The binder covered a surface of a bacterial CHAP domain-containing protein that was formed mostly by loops, with a short stretch of strand, and that mixed aromatic side chains with small polar ones. Changes in binding, like the structures themselves, were predicted by computation and were never checked by measurement.

The target had the sequence: MVATGPDALAWNSYDYKGVCPSPNGGKQIDDRWGMWECECTSYSADKLNERGVPFRWNYKSTNWGSAGHWLSAAKATGTPYGTYPRRGDVAWWSFGHVAYVDAVDSYGNVTISEYNWSWNRNFNTRTLKRGTSSYPNYFIRF

The starting design, a helical minibinder of 74 residues, was: NEEPTQKEREEFIEMFGKLLKESPEFKKLFESADWKNFTEEDFEKFYKLFVKEKPILYDLFKELMKYMVRRMNQ

Co-folded model of the target and the binder:
């Protein structure tokens, strides 16, 4: 059974919780993967490394950078991506957000974990129904 | 309180994403914007398209849009 509570996921899975800069004017601080602490790319990098993907900002000799660039970086590196989710994918939105897919149900609805969804530099989880405007544009499969 | 609420942030992000999927004009503006040198004119262009779909005061829109600009530059 996948744990869905903030305490069950946030503490065990993200190296930089507890040291997050204030969302109201706090500095942007580089994490050990070259992403900004407590923002969506850092959280996604943490989850990828947790499952054995050696992800960092220059993965496969390409600049991944801000979340908005991750799709073009996936294309440039031959990293698979598509519109149907699998657990372990990175969900991607064209407005510059990424999240980690923790579960997928039989209807294609996704349960994700993320940081900074609402610009609060904090942990969040959502279940997103396939076919709604909130659903990710793509899923990047590392 | 001067900061947008969590609900205001979430609703803004949802509508922004919806417009990117459904409005070719909004998508074109998004894709052509100079996010590193975002000007008052840029705020106004985005506002004009956004407010048609979701009523919002310009001052609040601008505060929320500053968060989007920061995200685009991370």

The binder's first and fourth helices, assisted by Phe30 of the second, gathered around the target's Phe95, Trp117 and Trp119. The first helix also reached the target's loop around Ser133, while the binder's C-terminus lay against the target's Trp36 and Ser66. Each variant was made from the running best, initially the starting design, and compared with it.

The first replacement, N73D, appeared neutral for predicted binding. The binder's Asn73, at the end of the fourth helix, had only grazed the target's Trp36, and aspartate made no lasting contact. The added charge probably had little to act on, and the starting design was retained.

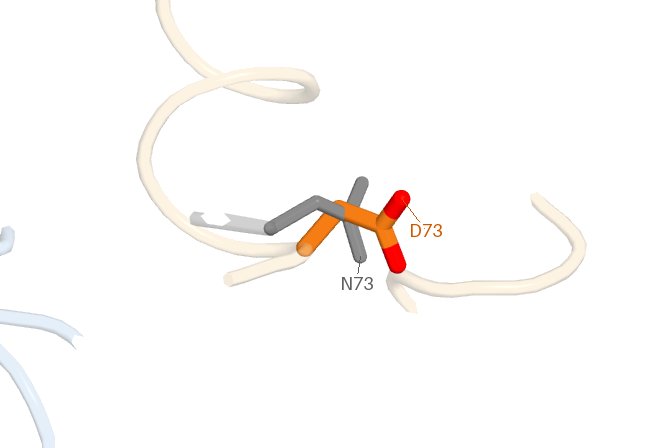
N73D is shown with the old side chain in gray and the new in orange, while target residues, blue in the close-ups, are too distant to be drawn here. These views use one predicted model apiece and draw its polar contacts as dashes; a bond that most other predictions lack is treated as absent in the text.

For I13T/L20F, predicted affinity worsened greatly, and the complex could not be modelled with confidence. In the first helix, Ile13 had rested against the target's Phe95, Trp117, Ser118 and Trp119, and Leu20 against Phe95. Threonine may have been too small and polar for this aromatic setting, or phenylalanine too bulky, but the effects could not be separated.

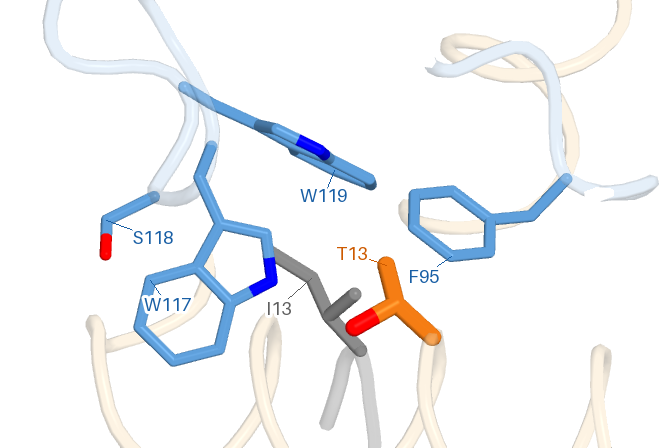
I13T is shown with the target's Phe95, Trp117, Ser118 and Trp119.

With F30L/R71F, the binder was expected to bind far less tightly, again without a reliable arrangement on the target. Phe30 had leaned on the target's Phe95. Arg71, in the fourth helix, had lain along the target's Gly96, His97 and Trp119 and hydrogen bonded to the backbone of Asn116 and Trp117. Phenylalanine cannot donate such bonds, although lost packing at position 30 may also have contributed.

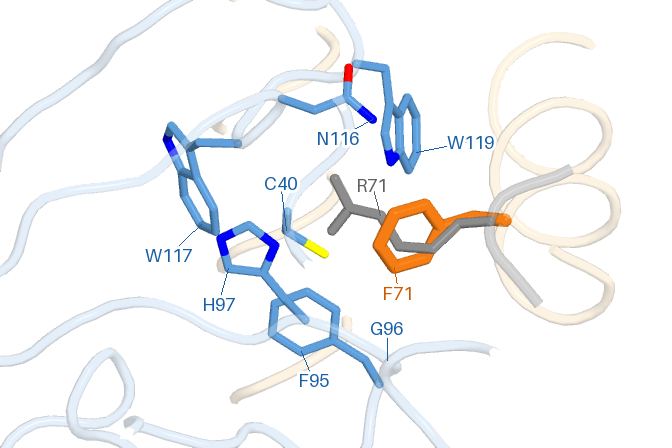
R71F is shown among target residues including Gly96, His97, Asn116, Trp117 and Trp119.

Introducing Q6M/E14H into the first helix decreased predicted affinity. Methionine settled against the target's Pro23 and Asn120, where Gln6 had merely brushed Ser118. Histidine, however, gave up the packing of Glu14 on the target's Trp117 and its hydrogen bond to Ser134, and the binder's Glu10 also left Trp117. The peripheral gain apparently did not offset these losses.

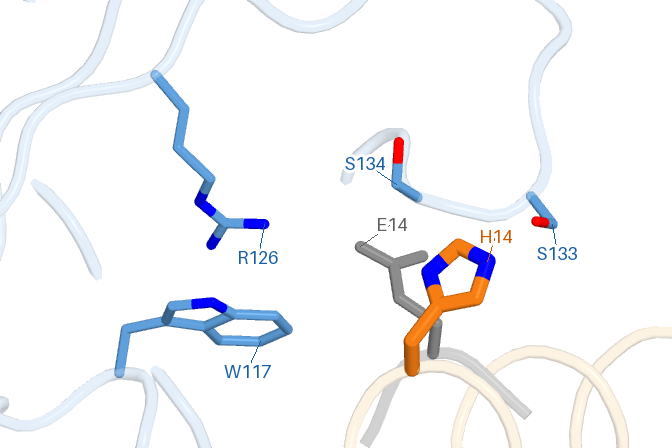
E14H is shown with the target's Trp117, Arg126, Ser133 and Ser134.

F16Y/L64I was judged worse for predicted binding. Tyrosine kept the first helix's contact with the target's Phe95, and isoleucine in the fourth helix engaged Trp119 more fully than Leu64 had. Elsewhere, the binder's Glu14 lost Trp117 and Ser134, and its Arg70 approached the target's like-charged Arg121. These shifts, or a hydroxyl in nonpolar surroundings, might have accounted for the decline.

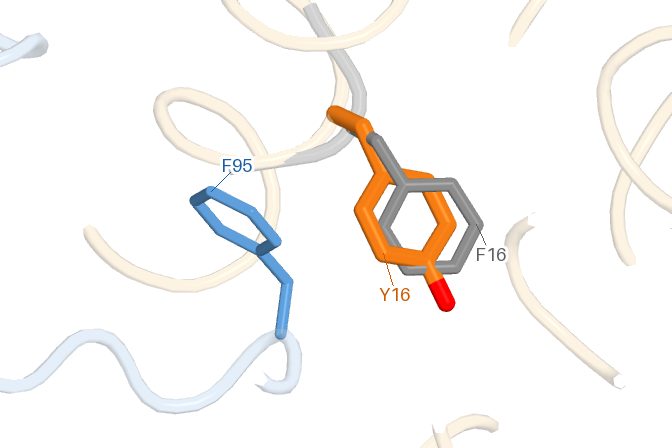
F16Y is shown beside the target's Phe95.

K21I/L64R appeared to compromise predicted binding severely, leaving no trustworthy model of the complex. Lys21, in the first helix, had hydrogen bonded to the backbone of the target's Ser133 and Tyr135, which isoleucine cannot do. Arginine simultaneously put a charge where Leu64 had skirted the target's Trp119, so either replacement could have been responsible.

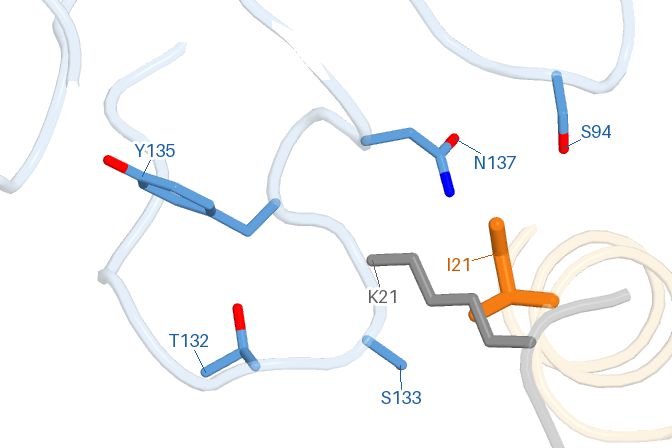
K21I, laid onto the earlier design's pose, is shown with target residues including Thr132, Ser133 and Tyr135.

For G17A/Q74N, predicted affinity was roughly maintained. Alanine's methyl group, in the first helix, met the target's Phe95, which Gly17 had scarcely reached. The terminal asparagine stayed on the target's Trp36, hydrogen bonded to Glu39, and exchanged packing on Ser66 for a bond between backbones. The binder's Glu14 lost its bond to Ser134. The new contacts brought no evident net benefit, and neither replacement was kept.

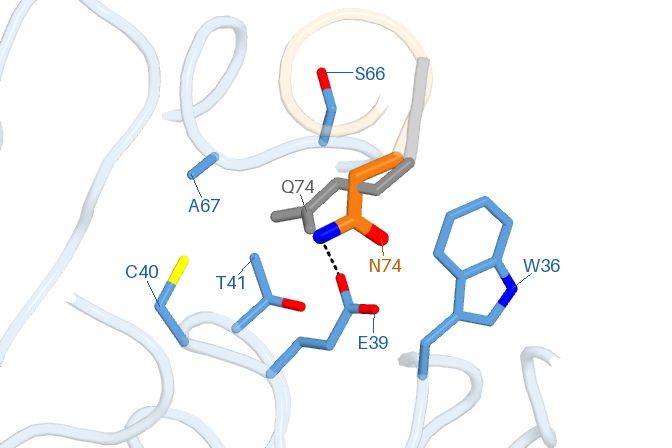
Q74N is shown with target residues including Trp36, Glu39 and Ser66.

With K21V/M68A, the binder was expected to bind much less tightly, and its placement became uncertain. Valine could not reproduce the bonds from Lys21 to the target's backbone. Alanine removed most of Met68, a fourth-helix side chain that had bridged the target's Phe95 and Trp119, and plausibly left a cavity between them.

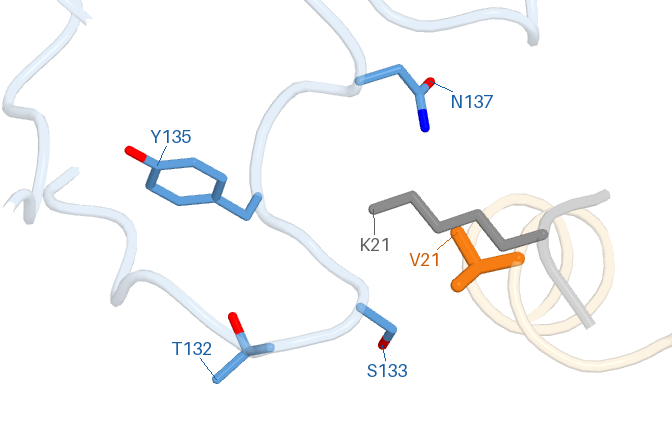
K21V is shown with the target's Thr132, Ser133, Tyr135 and Asn137.

Introducing Q6N/K21S sharply decreased predicted affinity. Asparagine remained marginal, like Gln6, just reaching the target's Ser118 and Asn120. Serine lost the bonds of Lys21 and only skimmed the target's Asn137, while the binder's Glu14 released Ser134. Serine was probably too short to hold this loop, although the pairing left that unproven.

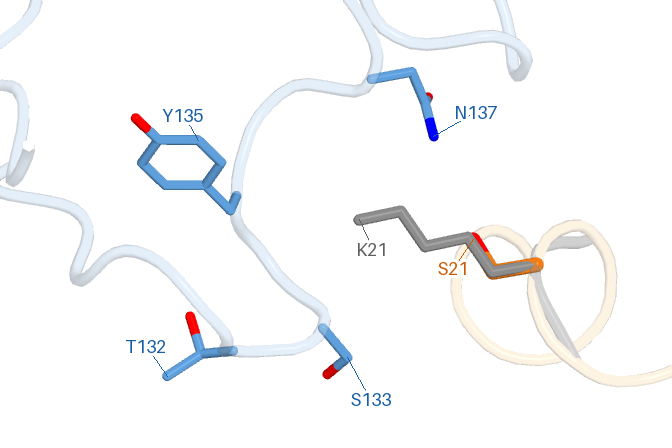
K21S is shown with the target's Thr132, Ser133, Tyr135 and Asn137.

E10D alone was judged far worse for predicted binding. Glu10, in the first helix, had lain against the target's Trp117, whereas the shorter aspartate hydrogen bonded to Trp117 and Ser118. The binder's Glu14 lost both Trp117 and Ser134. Drawing a carboxylate closer to the helix may have disturbed the local fit, and new hydrogen bonds evidently did not guarantee a better design.

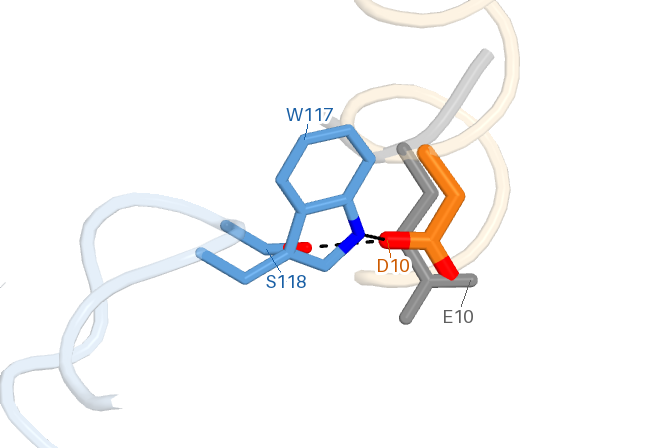
E10D is shown with the target's Trp117 and Ser118.

F12R/K21H appeared to compromise predicted binding heavily, and no dependable complex emerged. Arginine substituted a flexible, charged chain for the first-helix ring that had rested on the target's Trp119. Histidine can form hydrogen bonds but may have lacked the reach of Lys21 toward the target's Ser133 loop. Neither explanation was tested separately.

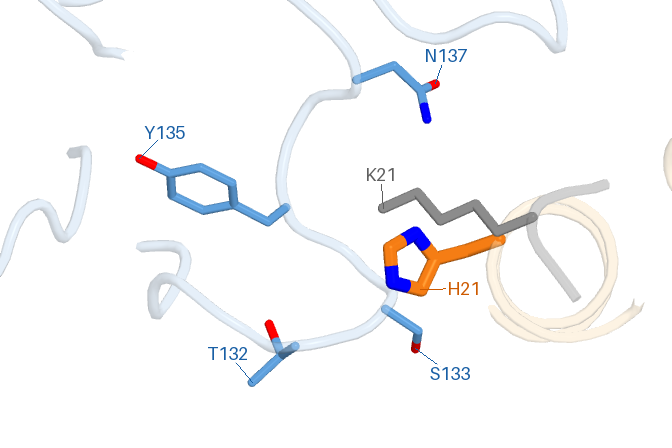
K21H is shown with the target's Thr132, Ser133, Tyr135 and Asn137.

For Q6V/Q74E, predicted affinity worsened. Valine lost the faint contact of Gln6 with the target's Ser118, and the binder's Glu10 slipped off Trp117. The terminal glutamate still lay against the target's Trp36 and Ser66 but brought a negative charge near Glu39, making repulsion a plausible contributor.

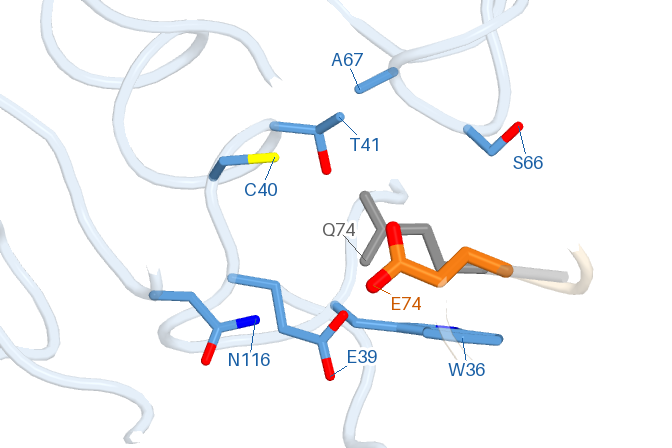
Q74E is shown with target residues including Trp36, Glu39 and Ser66.

With F12W, the binder was expected to bind about as tightly as before. The larger ring remained on the target's Trp119, now joined by the binder's Leu64, suggesting room for either aromatic residue. The binder's Arg70 neared the target's Arg121, and the bond from its Glu14 to Ser134 disappeared, with no clear net cost. The running best was unchanged.

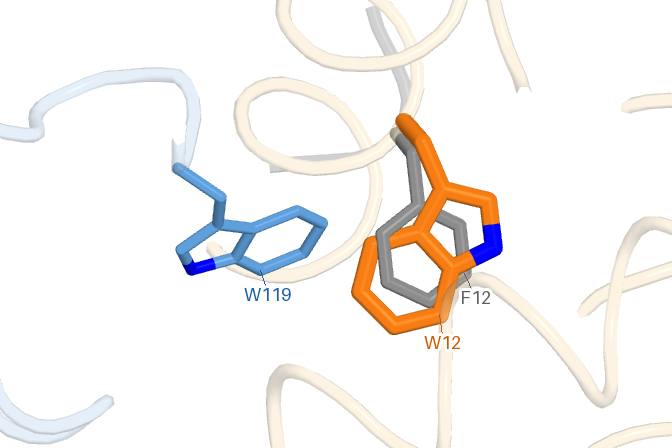
F12W is shown beside the target's Trp119.

Introducing E14A/F30T decreased predicted affinity. Both smaller side chains fell away from the target, position 14 leaving Trp117 and Ser134 and position 30 leaving Phe95, and the binder's Glu10 also lost Trp117. The binder's Met72 moved onto Phe95, while its Arg70 formed a salt bridge with the target's Glu39 but approached Arg121. This rearrangement seemingly could not make up for the lost packing.

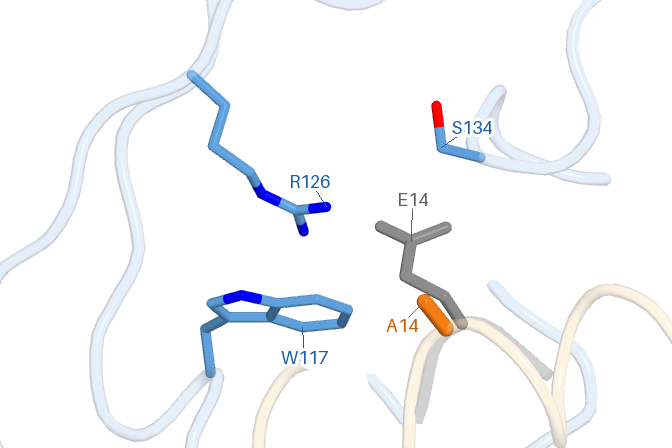
E14A is shown with the target's Trp117, Arg126 and Ser134.

K21W was judged far worse for predicted binding, and the binder could not be placed convincingly. Here the loss could be assigned to position 21 alone. The broad, rigid indole perhaps could neither fit beside the target's Ser133 loop nor present a hydrogen bond donor to its backbone as lysine had.

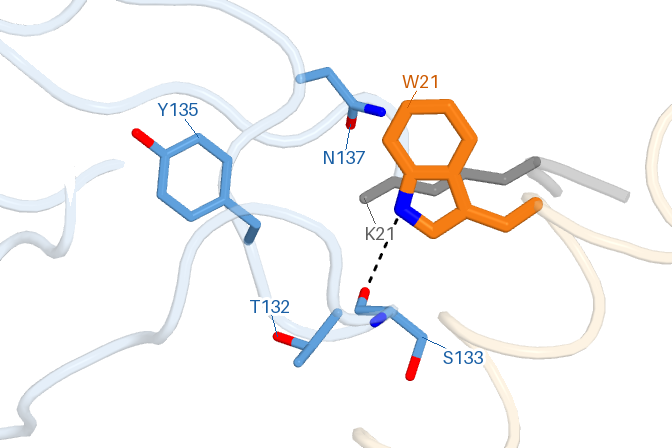
K21W is shown with the target's Thr132, Ser133, Tyr135 and Asn137.

L20R appeared to compromise predicted binding. Leu20 had covered part of the target's Phe95, whereas arginine lay against the neighbouring Ser94 instead. Trading a hydrophobic contact for a charged chain beside a small polar residue probably left the aromatic ring less well enclosed.

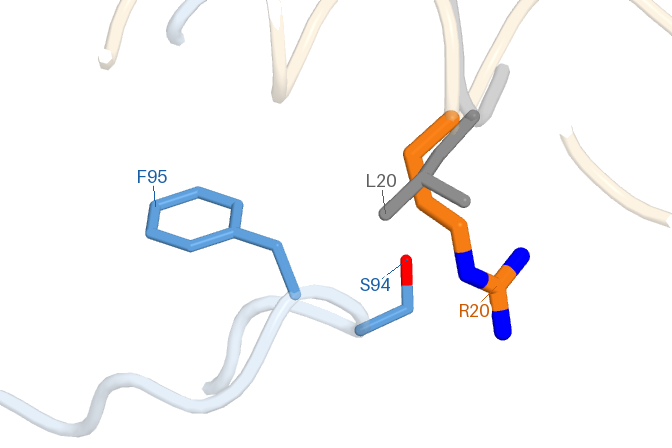
L20R is shown with the target's Ser94 and Phe95.

For Y67L, predicted affinity improved, and the variant became the running best. Both side chains, projecting from the fourth helix, packed against the target's Trp119. The binder also lost the hydrogen bonds from its Arg9 to the Trp119 backbone and from its Glu14 to Ser134, so the contacts did not explain the gain. The compact, nonpolar leucine may simply have fitted the indole better.

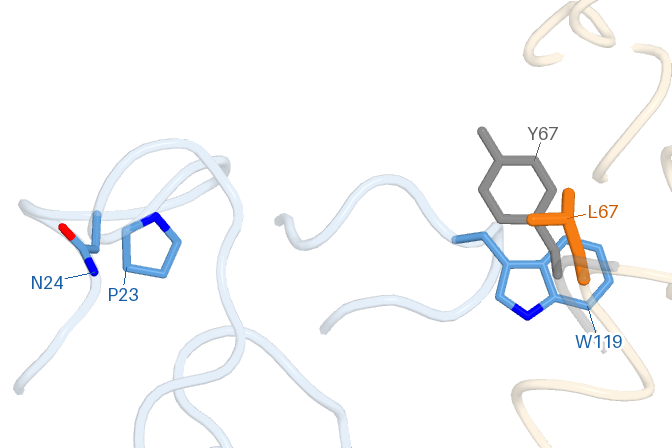
Y67L is shown with the target's Pro23, Asn24 and Trp119.

With L67H, made on this new background, the binder was expected to bind less tightly. Histidine still met the target's Trp119, the binder's Glu14 regained Ser134, and its Arg70 paired with the target's Glu39 while nearing Arg121. Since leucine had now outperformed both tyrosine and histidine, the position seemed to prefer an aliphatic side chain to a ring bearing polar atoms. Leu67 was retained.

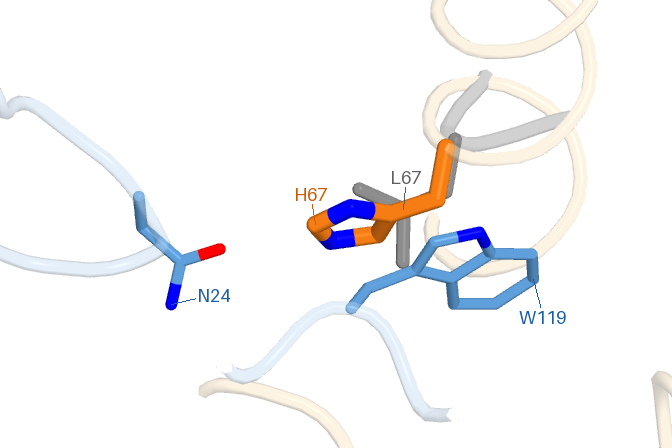
L67H is shown with the target's Asn24 and Trp119.

Introducing E10S/K21Y increased predicted affinity, and both replacements were carried forward. Tyrosine lay along the target's Thr132 and Ser133 and hydrogen bonded to the backbone of Gly131, in place of lysine's bonds to Ser133 and Tyr135. Serine gave up the target's Trp117 and hardly reached Ser118. The binder's Gln6 settled on Asn120, and its Arg9 bonded to Asn24 and to the backbone of Trp119 instead of Ser118. Tyrosine may have supplied a ring with a suitably distant donor, and serine may have avoided aspartate's penalty by being uncharged, but the credit could not be divided.

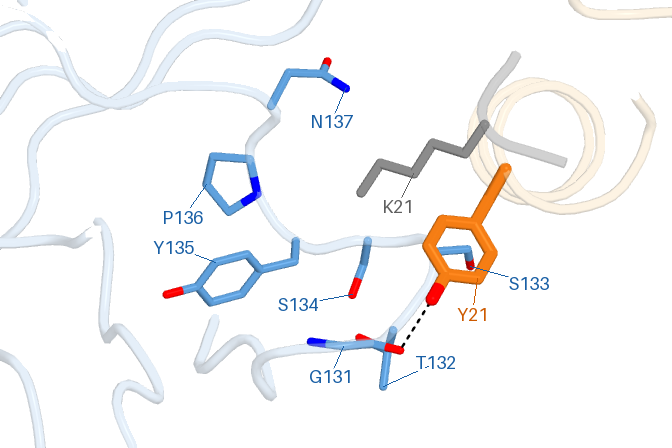
K21Y is shown with target residues including Gly131, Thr132, Ser133 and Tyr135.

This variant, carrying E10S/K21Y/Y67L, was the best overall, with a confidently modelled interface and predicted binding far better than at the start. Its sequence was: NEEPTQKERSEFIEMFGKLLYESPEFKKLFESADWKNFTEEDFEKFYKLFVKEKPILYDLFKELMKLMVRRMNQ

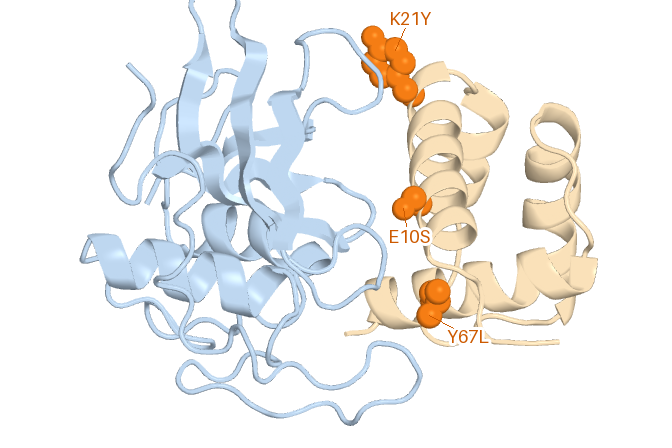
The final complex is shown with the target in pale blue, the binder in pale orange and the side chains that differ from the start as orange spheres.

Taken together, the predictions favored a hydrophobic enclosure of the target's Phe95 and Trp119. The binder's Ile13 and Met68 spanned both rings, its Phe16, Leu20, Phe30 and Met72 lined Phe95, and Trp119 was suited by an aromatic residue at binder position 12 and leucine at 67. Around this core, the favored design hydrogen bonded to the target's backbone through Arg9, Arg71 and position 21, where only the long donors lysine and tyrosine fared well, the latter alongside Ser10. The binder's Glu14 remained against Trp117, although its bond to Ser134 seemed dispensable, and a neutral amide at position 74 suited the region of the target's Glu39.

The predictions disfavored aspartate at binder position 10, arginine at 20, tryptophan at 21 and histidine at 67. Less certainly, because these replacements came in pairs, they argued against shrinking the side chains of the hydrophobic core, removing Arg71, using short or purely aliphatic residues at 21, and placing an acidic side chain beside the target's Glu39.